# Substitutions in a nanobody against an ant DUF4806 protein

The target is a DUF4806 domain-containing protein from ants (Formicidae), and the sequence used may represent a single domain. Its site is largely helical and mixes charged side chains with exposed hydrophobic ones.

Target sequence: MFNNRLEDINVRRQFMKKMAQFGGDTVAKLVKNIMLETIGYEVAAAYTWTGQKKRLSFKTSKLADTIIAIILKKKDTTTITEVEGCIQEWLRRSGDRKRGLNK

Starting nanobody (VHH): QVQLVESGGGLVQAGGSLRLSCAASRSDFSAYIMGWYRQAPGKQRELVADILPLGSALYADSVKGRFTIARDNAKNTAYLQMNSLKPEDTAVYYCNAEHYGDPSEDLWGQGTQVTVSS

In silico complex, binder last:
Amino acid sequence: MFNNRLEDINVRRQFMKKMAQFGGDTVAKLVKNIMLETIGYEVAAAYTWTGQKKRLSFKTSKLADTIIAIILKKKDTTTITEVEGCIQEWLRRSGDRKRGLNK
Amino acid sequence: QVQLVESGGGLVQAGGSLRLSCAASRSDFSAYIMGWYRQAPGKQRELVADILPLGSALYADSVKGRFTIARDNAKNTAYLQMNSLKPEDTAVYYCNAEHYGDPSEDLWGQGTQVTVSS
Repeated sequence: MFNNRLEDINVRRQFMKKMAQFGGDTVAKLVKNIMLETIGYEVAAAYTWTGQKKRLSFKTSKLADTIIAIILKKKDTTTITEVEGCIQEWLRRSGDRKRGLNK
Repeated sequence: QVQLVESGGGLVQAGGSLRLSCAASRSDFSAYIMGWYRQAPGKQRELVADILPLGSALYADSVKGRFTIARDNAKNTAYLQMNSLKPEDTAVYYCNAEHYGDPSEDLWGQGTQVTVSS
């Protein structure tokens, strides 16, 4: 499982510090950069936000909570809902690419 | 400005329990990473537990299975339930609200003393 290493409090804190160095001028771009660095397109295709269509749920993963925490600290004018929306959209586009669905 | 006020410390016999509370001002509590640290005499302050905005909690190995961190965003309060206390848990316990990338923006409580007698 891609978030097994995040079960150690010290490893999670080092991971969060490392990911805080990523750039992005918008919430959506920051989400993209962190998601690509952590799970990438191949693993992302196994997920939807809520676990629909026999896919894994990303929302309930420890990685999701960790990414949200990082972005909230970097973009203090954003909300949890906005960040979740960006993650959901990125996951949807990754799934569409794998299935060959347009739009 | 967010301020943190700890409560719930005291003297307890080994094997006993305490619940610490950390009340924050009403602003953006739900977006903070909340943590509990402790510092024993002559030792460095150490992270005991933290909890992320959506509730993902982790613990130092020395307290796993005995301590539970929780947050109540409606009450702007974080809690540390401490069970099966040992004399080596004796320390001043500090609540922390953390902003990554800039330690000068971290918020700290004044500390509450926990003393565990054998």

Nothing here has been assayed, and all structures and effects on binding are model predictions. Numbering is sequential along each chain and follows no antibody scheme.

In the starting design, CDR2 supplies most of the interface. Binder D50 forms salt bridges with target R12 and R13, the binder backbone from L54 to S56 hydrogen-bonds to target D65, and binder P53 rests against target A69 and L72. Each variant is built on the best design so far and compared with it, and its substitutions are carried forward only where stated.

## The CDR2 surface and its neighbours

Once S56R is in place, the binder is predicted to hold the target far more loosely. Binder S56 lies against target D65, with its backbone hydrogen-bonded to target R12 and D65. The variant cannot be placed reliably, which suggests that this close fit has no room for arginine, despite the nearby negative charge.

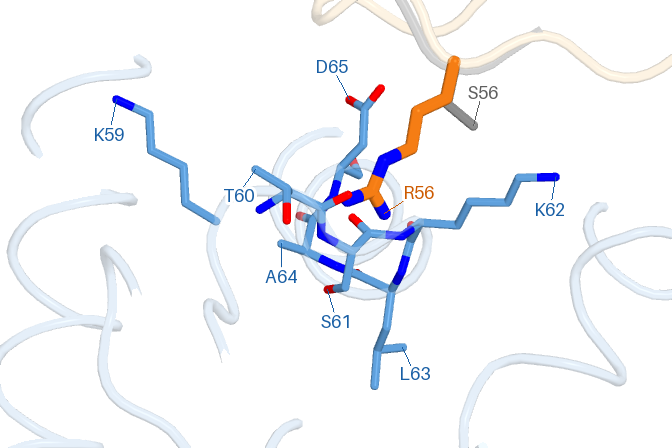
S56R overlaid on the earlier pose near target K62 and D65, with the old side chain gray, the new one orange and target residues blue. Each close-up shows one of several predicted models, with close polar atoms joined by dashes; the discussion ignores those that don't recur across predictions.

The prediction for I33W+E98D is a setback. In CDR1, tryptophan exchanges the contact of binder I33 with target A69 for packing against target M16 and K73. In CDR3, D98 keeps the salt bridge to target R13 and adds one to target K73, while binder L47 loses contact with R13. The bulky ring or the shorter acid may shift the fit enough to outweigh the new contacts.

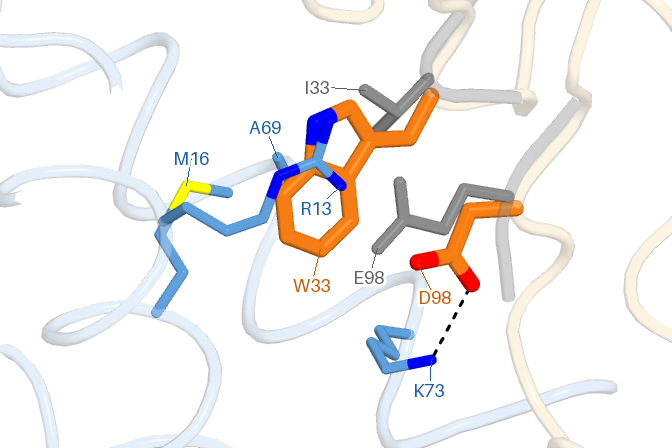
I33W+E98D with target R13, M16, A69 and K73.

The computed outcome of I33F+D50T is a large loss of binding, and no dependable pose emerges. Threonine cannot reproduce the salt bridges from binder D50 to target R12 and R13, and phenylalanine adds bulk beside target A69. Either change could be responsible.

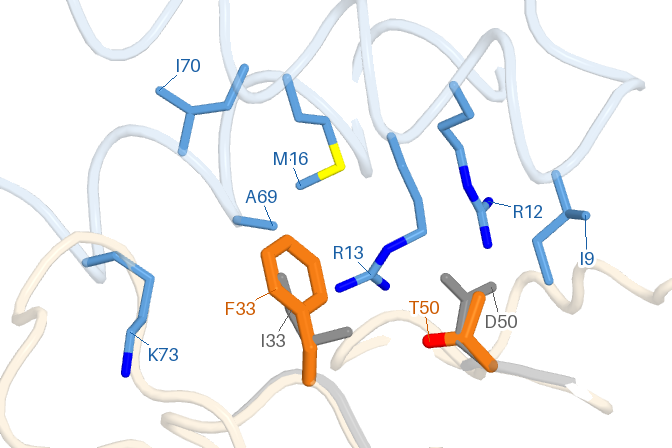
I33F+D50T overlaid on the earlier pose, with target R12, R13, A69 and K73.

The D50W+L54V variant is expected to bind much less strongly, and its position on the target is uncertain. A large neutral ring replaces the acid facing target R12 and R13, while valine shortens a side chain that touches target D65, I68 and I80. Removal of the D50 charge is a plausible cause shared with the previous variant, although neither isolates it.

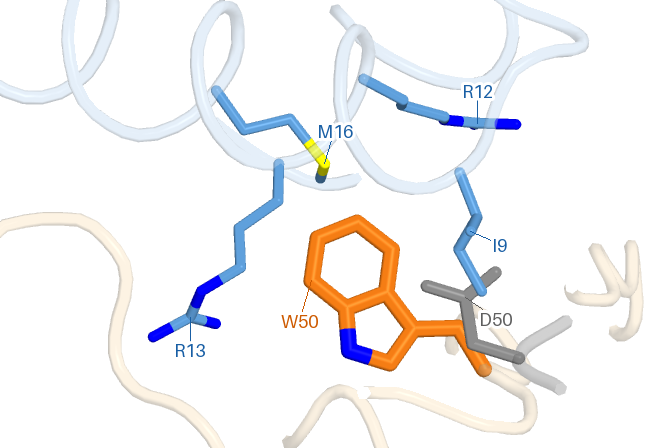
D50W with target I9, R12, R13 and M16.

## The CDR1 and CDR3 rim and the flanks of CDR2

In the A31R+P103N variant, predicted recognition of the target is better. Binder A31 only grazes target L72 and K73, whereas R31 hydrogen-bonds to the backbone of target L72, K75 and T78 and packs against L72 and D76. Arginine suits a helix end that opens into a loop, where carbonyl groups are free to accept hydrogen bonds. Binder position 103 makes no lasting contact in either form, so R31 is the likelier contributor. Both substitutions are carried forward.

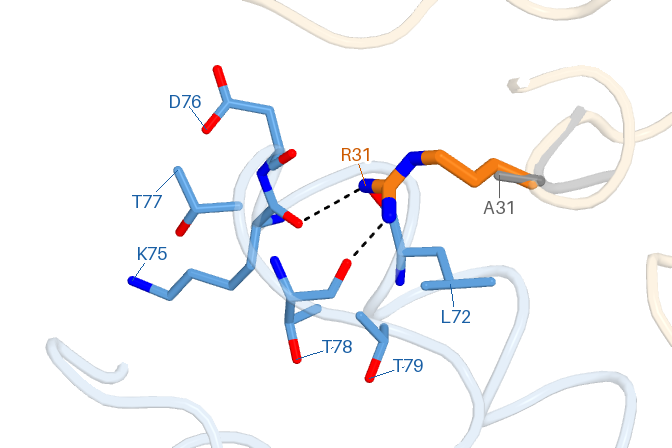
A31R with target L72, K75, D76 and T78.

Modelling R31L+Y59E suggests much poorer binding. Binder L31 still touches target L72, but its side chain cannot hydrogen-bond to the target backbone. Binder position 59 only brushes target I9 before and after. The lost bonds offer an explanation, though the new glutamate may add a cost.

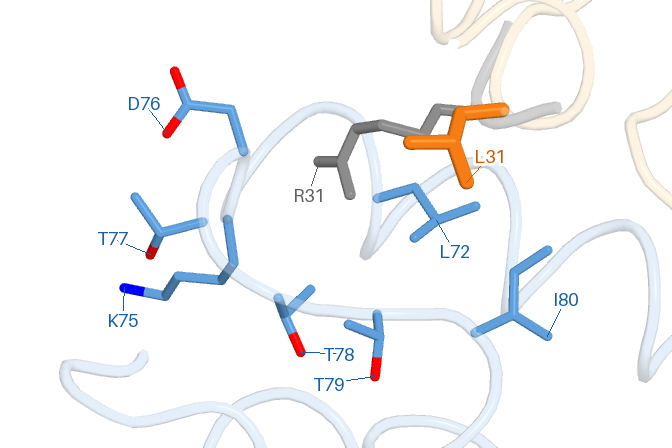
R31L with target L72, K75, D76 and T78.

With L54D+L58K introduced, the binder is predicted to bind far more loosely, and it has no well-defined pose. Binder L54 normally packs against target D65 and I68, and binder L58 against target E7, I9 and R12. The substitutions would put an acid beside D65 and a base beside R12, so repulsion at either site may compound the loss of leucine packing.

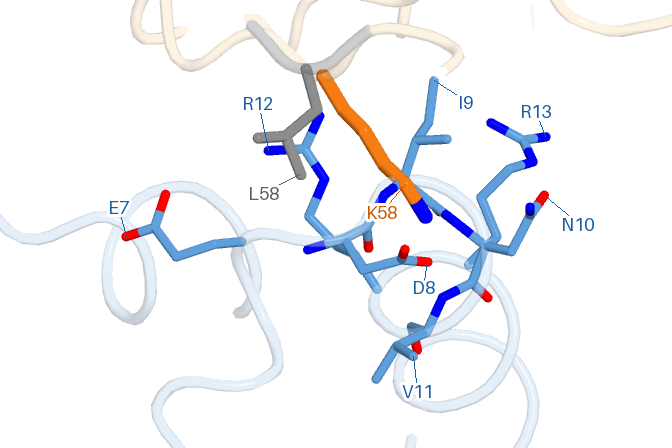
L58K overlaid on the earlier pose, with target E7, I9 and R12.

The prediction for Y100M is a neutral change. Binder Y100 lies against target K73 and D76, while methionine retains only the K73 contact. The aromatic ring therefore appears dispensable, but with no gain the best design so far keeps tyrosine.

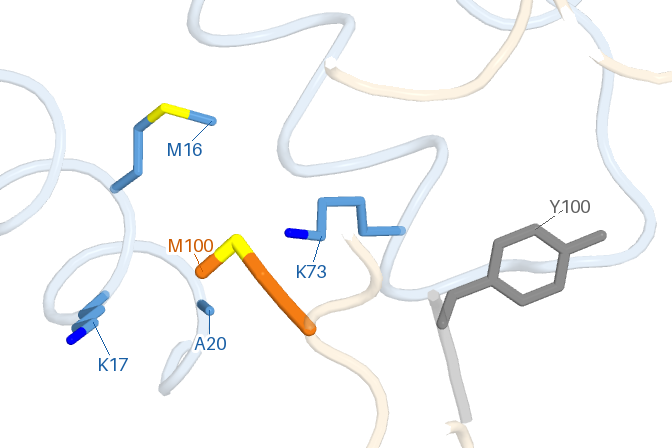
Y100M with target M16 and K73, the old binder overlaid on the new pose.

The modelled outcome of R31Y is a loss of binding. Tyrosine only skims target T78 and I80 and makes none of the arginine's bonds to the target backbone. Binder S56 also trades a hydrogen bond to target D65 for one to target R12. This single substitution supports a contribution from R31 itself, probably through its reach and multiple hydrogen-bond donors.

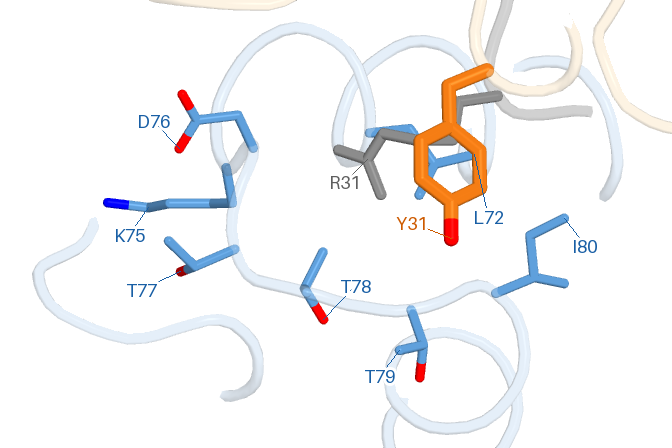
R31Y with target L72, K75, T78 and I80.

The S30N variant is expected to bind about as strongly as the best design so far. Both small polar side chains sit at the margin of the interface, scarcely reaching target I80. Binder L54 loses its contact with target I68 at no evident cost, and S30 is retained.

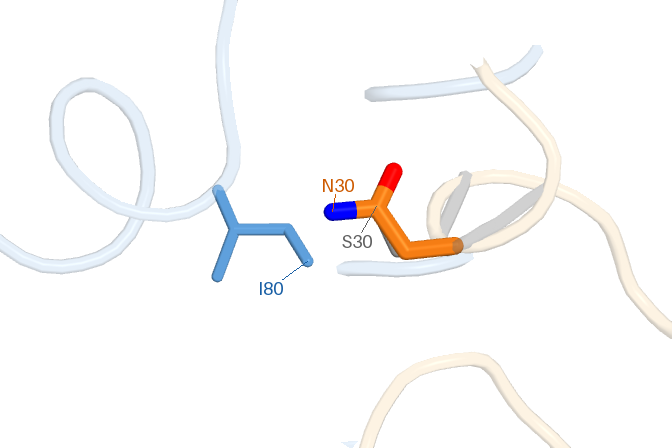
S30N with target I80.

## CDR2 against the target helices

In the D50E+L54S variant, computed recognition of the target is poorer. Binder E50 preserves the salt bridges to target R12 and R13, and binder S54 hydrogen-bonds to target D65 but no longer reaches target I68. The backbone bonds from binder positions 54 to 56 to D65 disappear. Either the longer acid or the smaller residue at 54 may reseat the loop, even though charge is conserved.

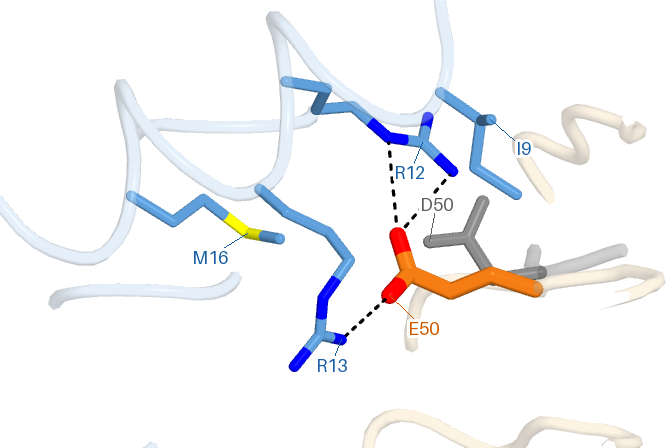
D50E with target I9, R12, R13 and M16.

Modelling P53E points to much poorer binding. Glutamate keeps the contact with target A69 and gains a salt bridge to target K73, but gives up the proline's packing against target L72. Binder R31 also loses its bonds to target K75 and T78 while gaining one to K73. A compact, rigid proline probably fits this hydrophobic patch and positions nearby residues in a way the new ion pair cannot replace.

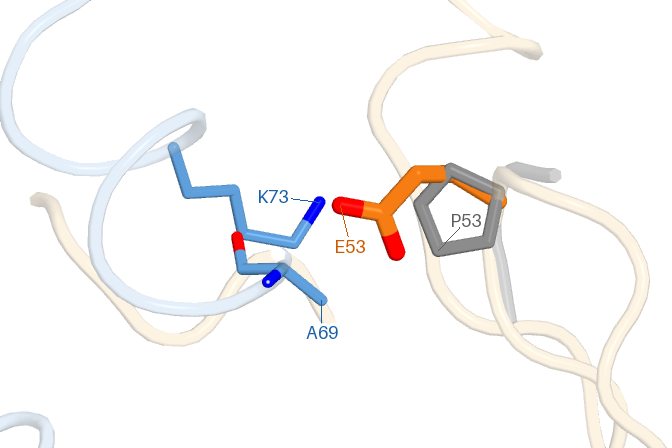
P53E with target A69 and K73, the old binder overlaid on the new pose.

Once L54N+S56G is introduced, predicted binding is far weaker. Binder N54 hydrogen-bonds to target D65, but the leucine's contact with target I68 is gone. Binder G56 keeps only a backbone bond to target R12, and positions 54 and 55 also lose their backbone bonds to D65. Glycine removes the serine hydroxyl and adds flexibility, which may loosen the turn around that aspartate.

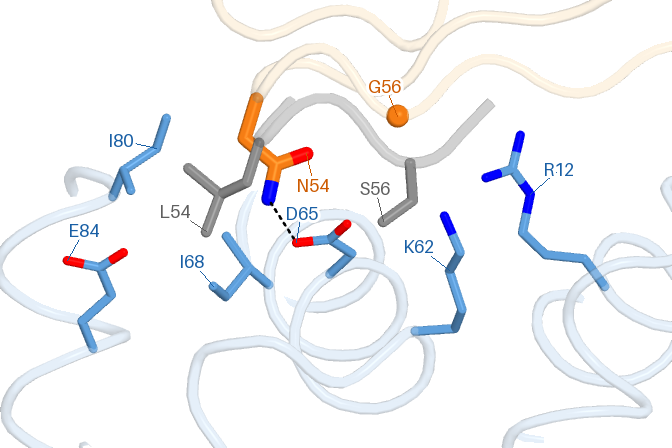
L54N+S56G with target R12, K62, D65 and I68.

For L54N+Y100I, the prediction is a neutral change, and neither substitution is kept. Binder N54 again hydrogen-bonds to target D65, while binder I100 contacts target M16 in place of K73 and D76. The turn's backbone bonds to D65 are lost here too, but the side-chain bond from binder S56 survives. This implicates S56G in the previous result, unless Y100I is offsetting a cost of L54N.

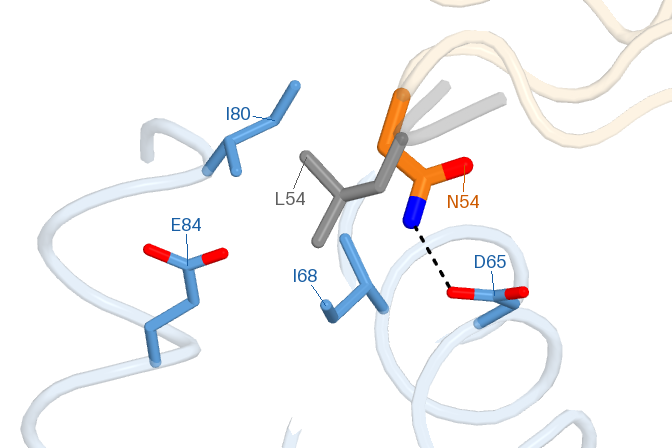
L54N with target D65, I68, I80 and E84.

The predicted outcome of L58R is a large loss of binding. Arginine keeps the leucine's contacts with target E7, I9 and R12 and adds hydrogen bonds to the backbone of target L6 and D8. However, it brings positive charge close to R12, and binder D50 loses its salt bridge to target R13 and its contact with I9. Binder L47 also parts from R13. Repulsion and disturbance of these neighbours probably outweigh the added bonds.

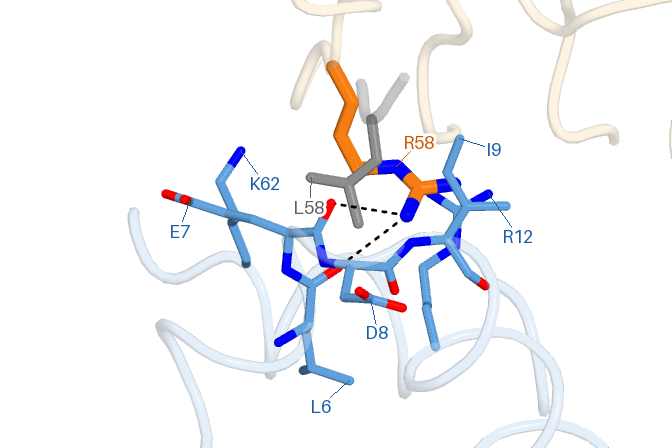
L58R with target L6, E7, D8, I9 and R12.

The L58A variant is expected to bind more strongly, and it becomes the best design so far. Alanine still touches target E7 and I9 but no longer packs against target R12. Binder Y59 gains a backbone-to-backbone hydrogen bond with E7, binder D50 a backbone bond to R12, and binder L52 a contact with target A69. The smaller side chain appears to let the two main chains approach each other.

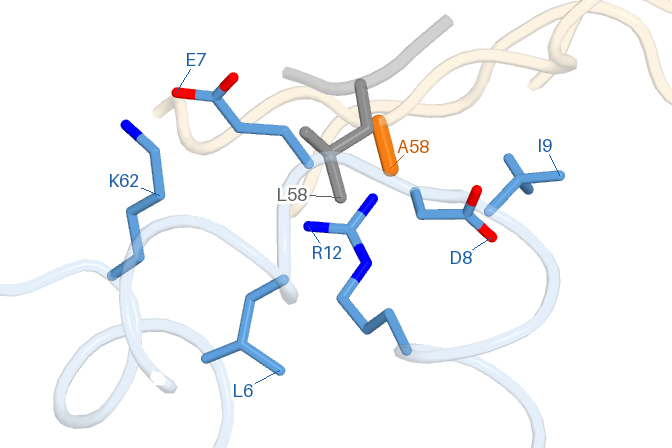
L58A with target E7, I9 and R12.

## Hydrogen-bonding side chains in CDR1 and CDR2

In the R31S variant, modelled recognition of the target is poorer. Serine only grazes target L72 and I80, and the bonds to the backbone of target L72, K75 and T78 are lost. Binder H99 and Y100 also lose contacts with target K73. Polarity alone seems insufficient here without the length of arginine.

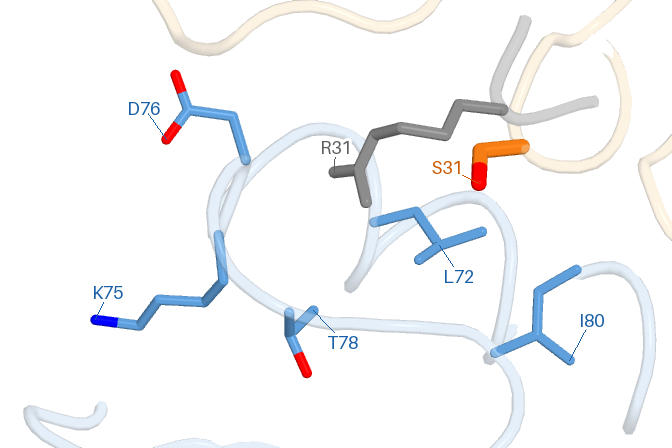
R31S with target L72, K75, T78 and I80.

Modelling S56T suggests essentially unchanged binding, so serine stays. Threonine preserves the packing against target K62 and D65 and both the backbone and side-chain bonds to D65. Backbone bonds from binder positions 50 and 56 to target R12 are lost with little apparent effect. A small hydroxyl-bearing residue facing D65 seems to be the relevant feature.

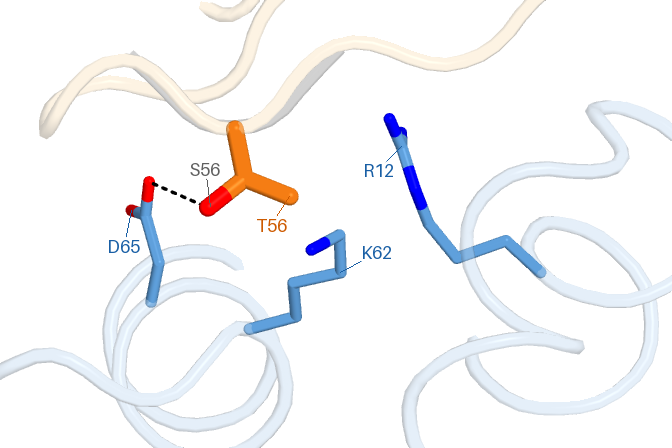
S56T with target R12, K62 and D65.

## The complete interface

The best design overall carries A31R+L58A+P103N and is predicted to bind far better than the starting nanobody.

Final sequence: QVQLVESGGGLVQAGGSLRLSCAASRSDFSRYIMGWYRQAPGKQRELVADILPLGSAAYADSVKGRFTIARDNAKNTAYLQMNSLKPEDTAVYYCNAEHYGDNSEDLWGQGTQVTVSS

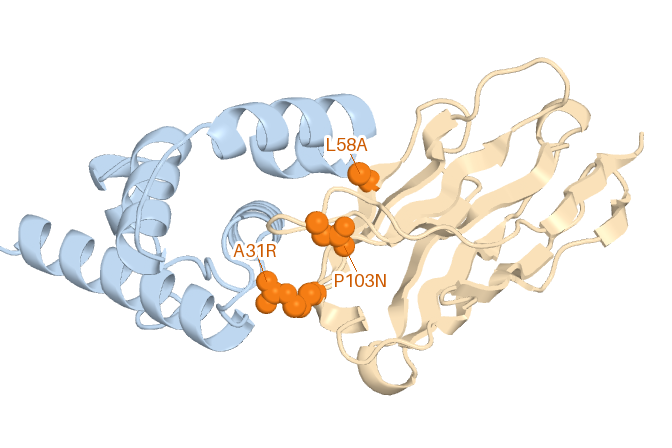
The whole final complex, with the target pale blue, the binder pale orange and the side chains that differ from the start as orange spheres.

The predictions favor a CDR2 that meets target R12 and R13 with aspartate at binder position 50, covers target A69 and L72 with proline at 53, and offers target D65 a serine or threonine at 56. They favor alanine at binder position 58, which appears to let binder Y59 pair with the backbone of target E7 and I9. In CDR1, they favor arginine at 31, reaching the backbone of target L72, K75 and T78. Binder positions 30 and 100 are more tolerant, position 54 accepts asparagine at least alongside Y100I, and N103 has no demonstrated role.

The predictions disfavor arginine at binder positions 56 and 58, glutamate at 53, and every tested replacement of R31. Paired substitutions also argue, less conclusively, against large aromatic residues at 33, glycine at 56 and removal of the acid at 50. On this target, an added salt bridge or hydrogen bond is unlikely to improve predicted binding if it displaces the contacts of binder R31 or D50.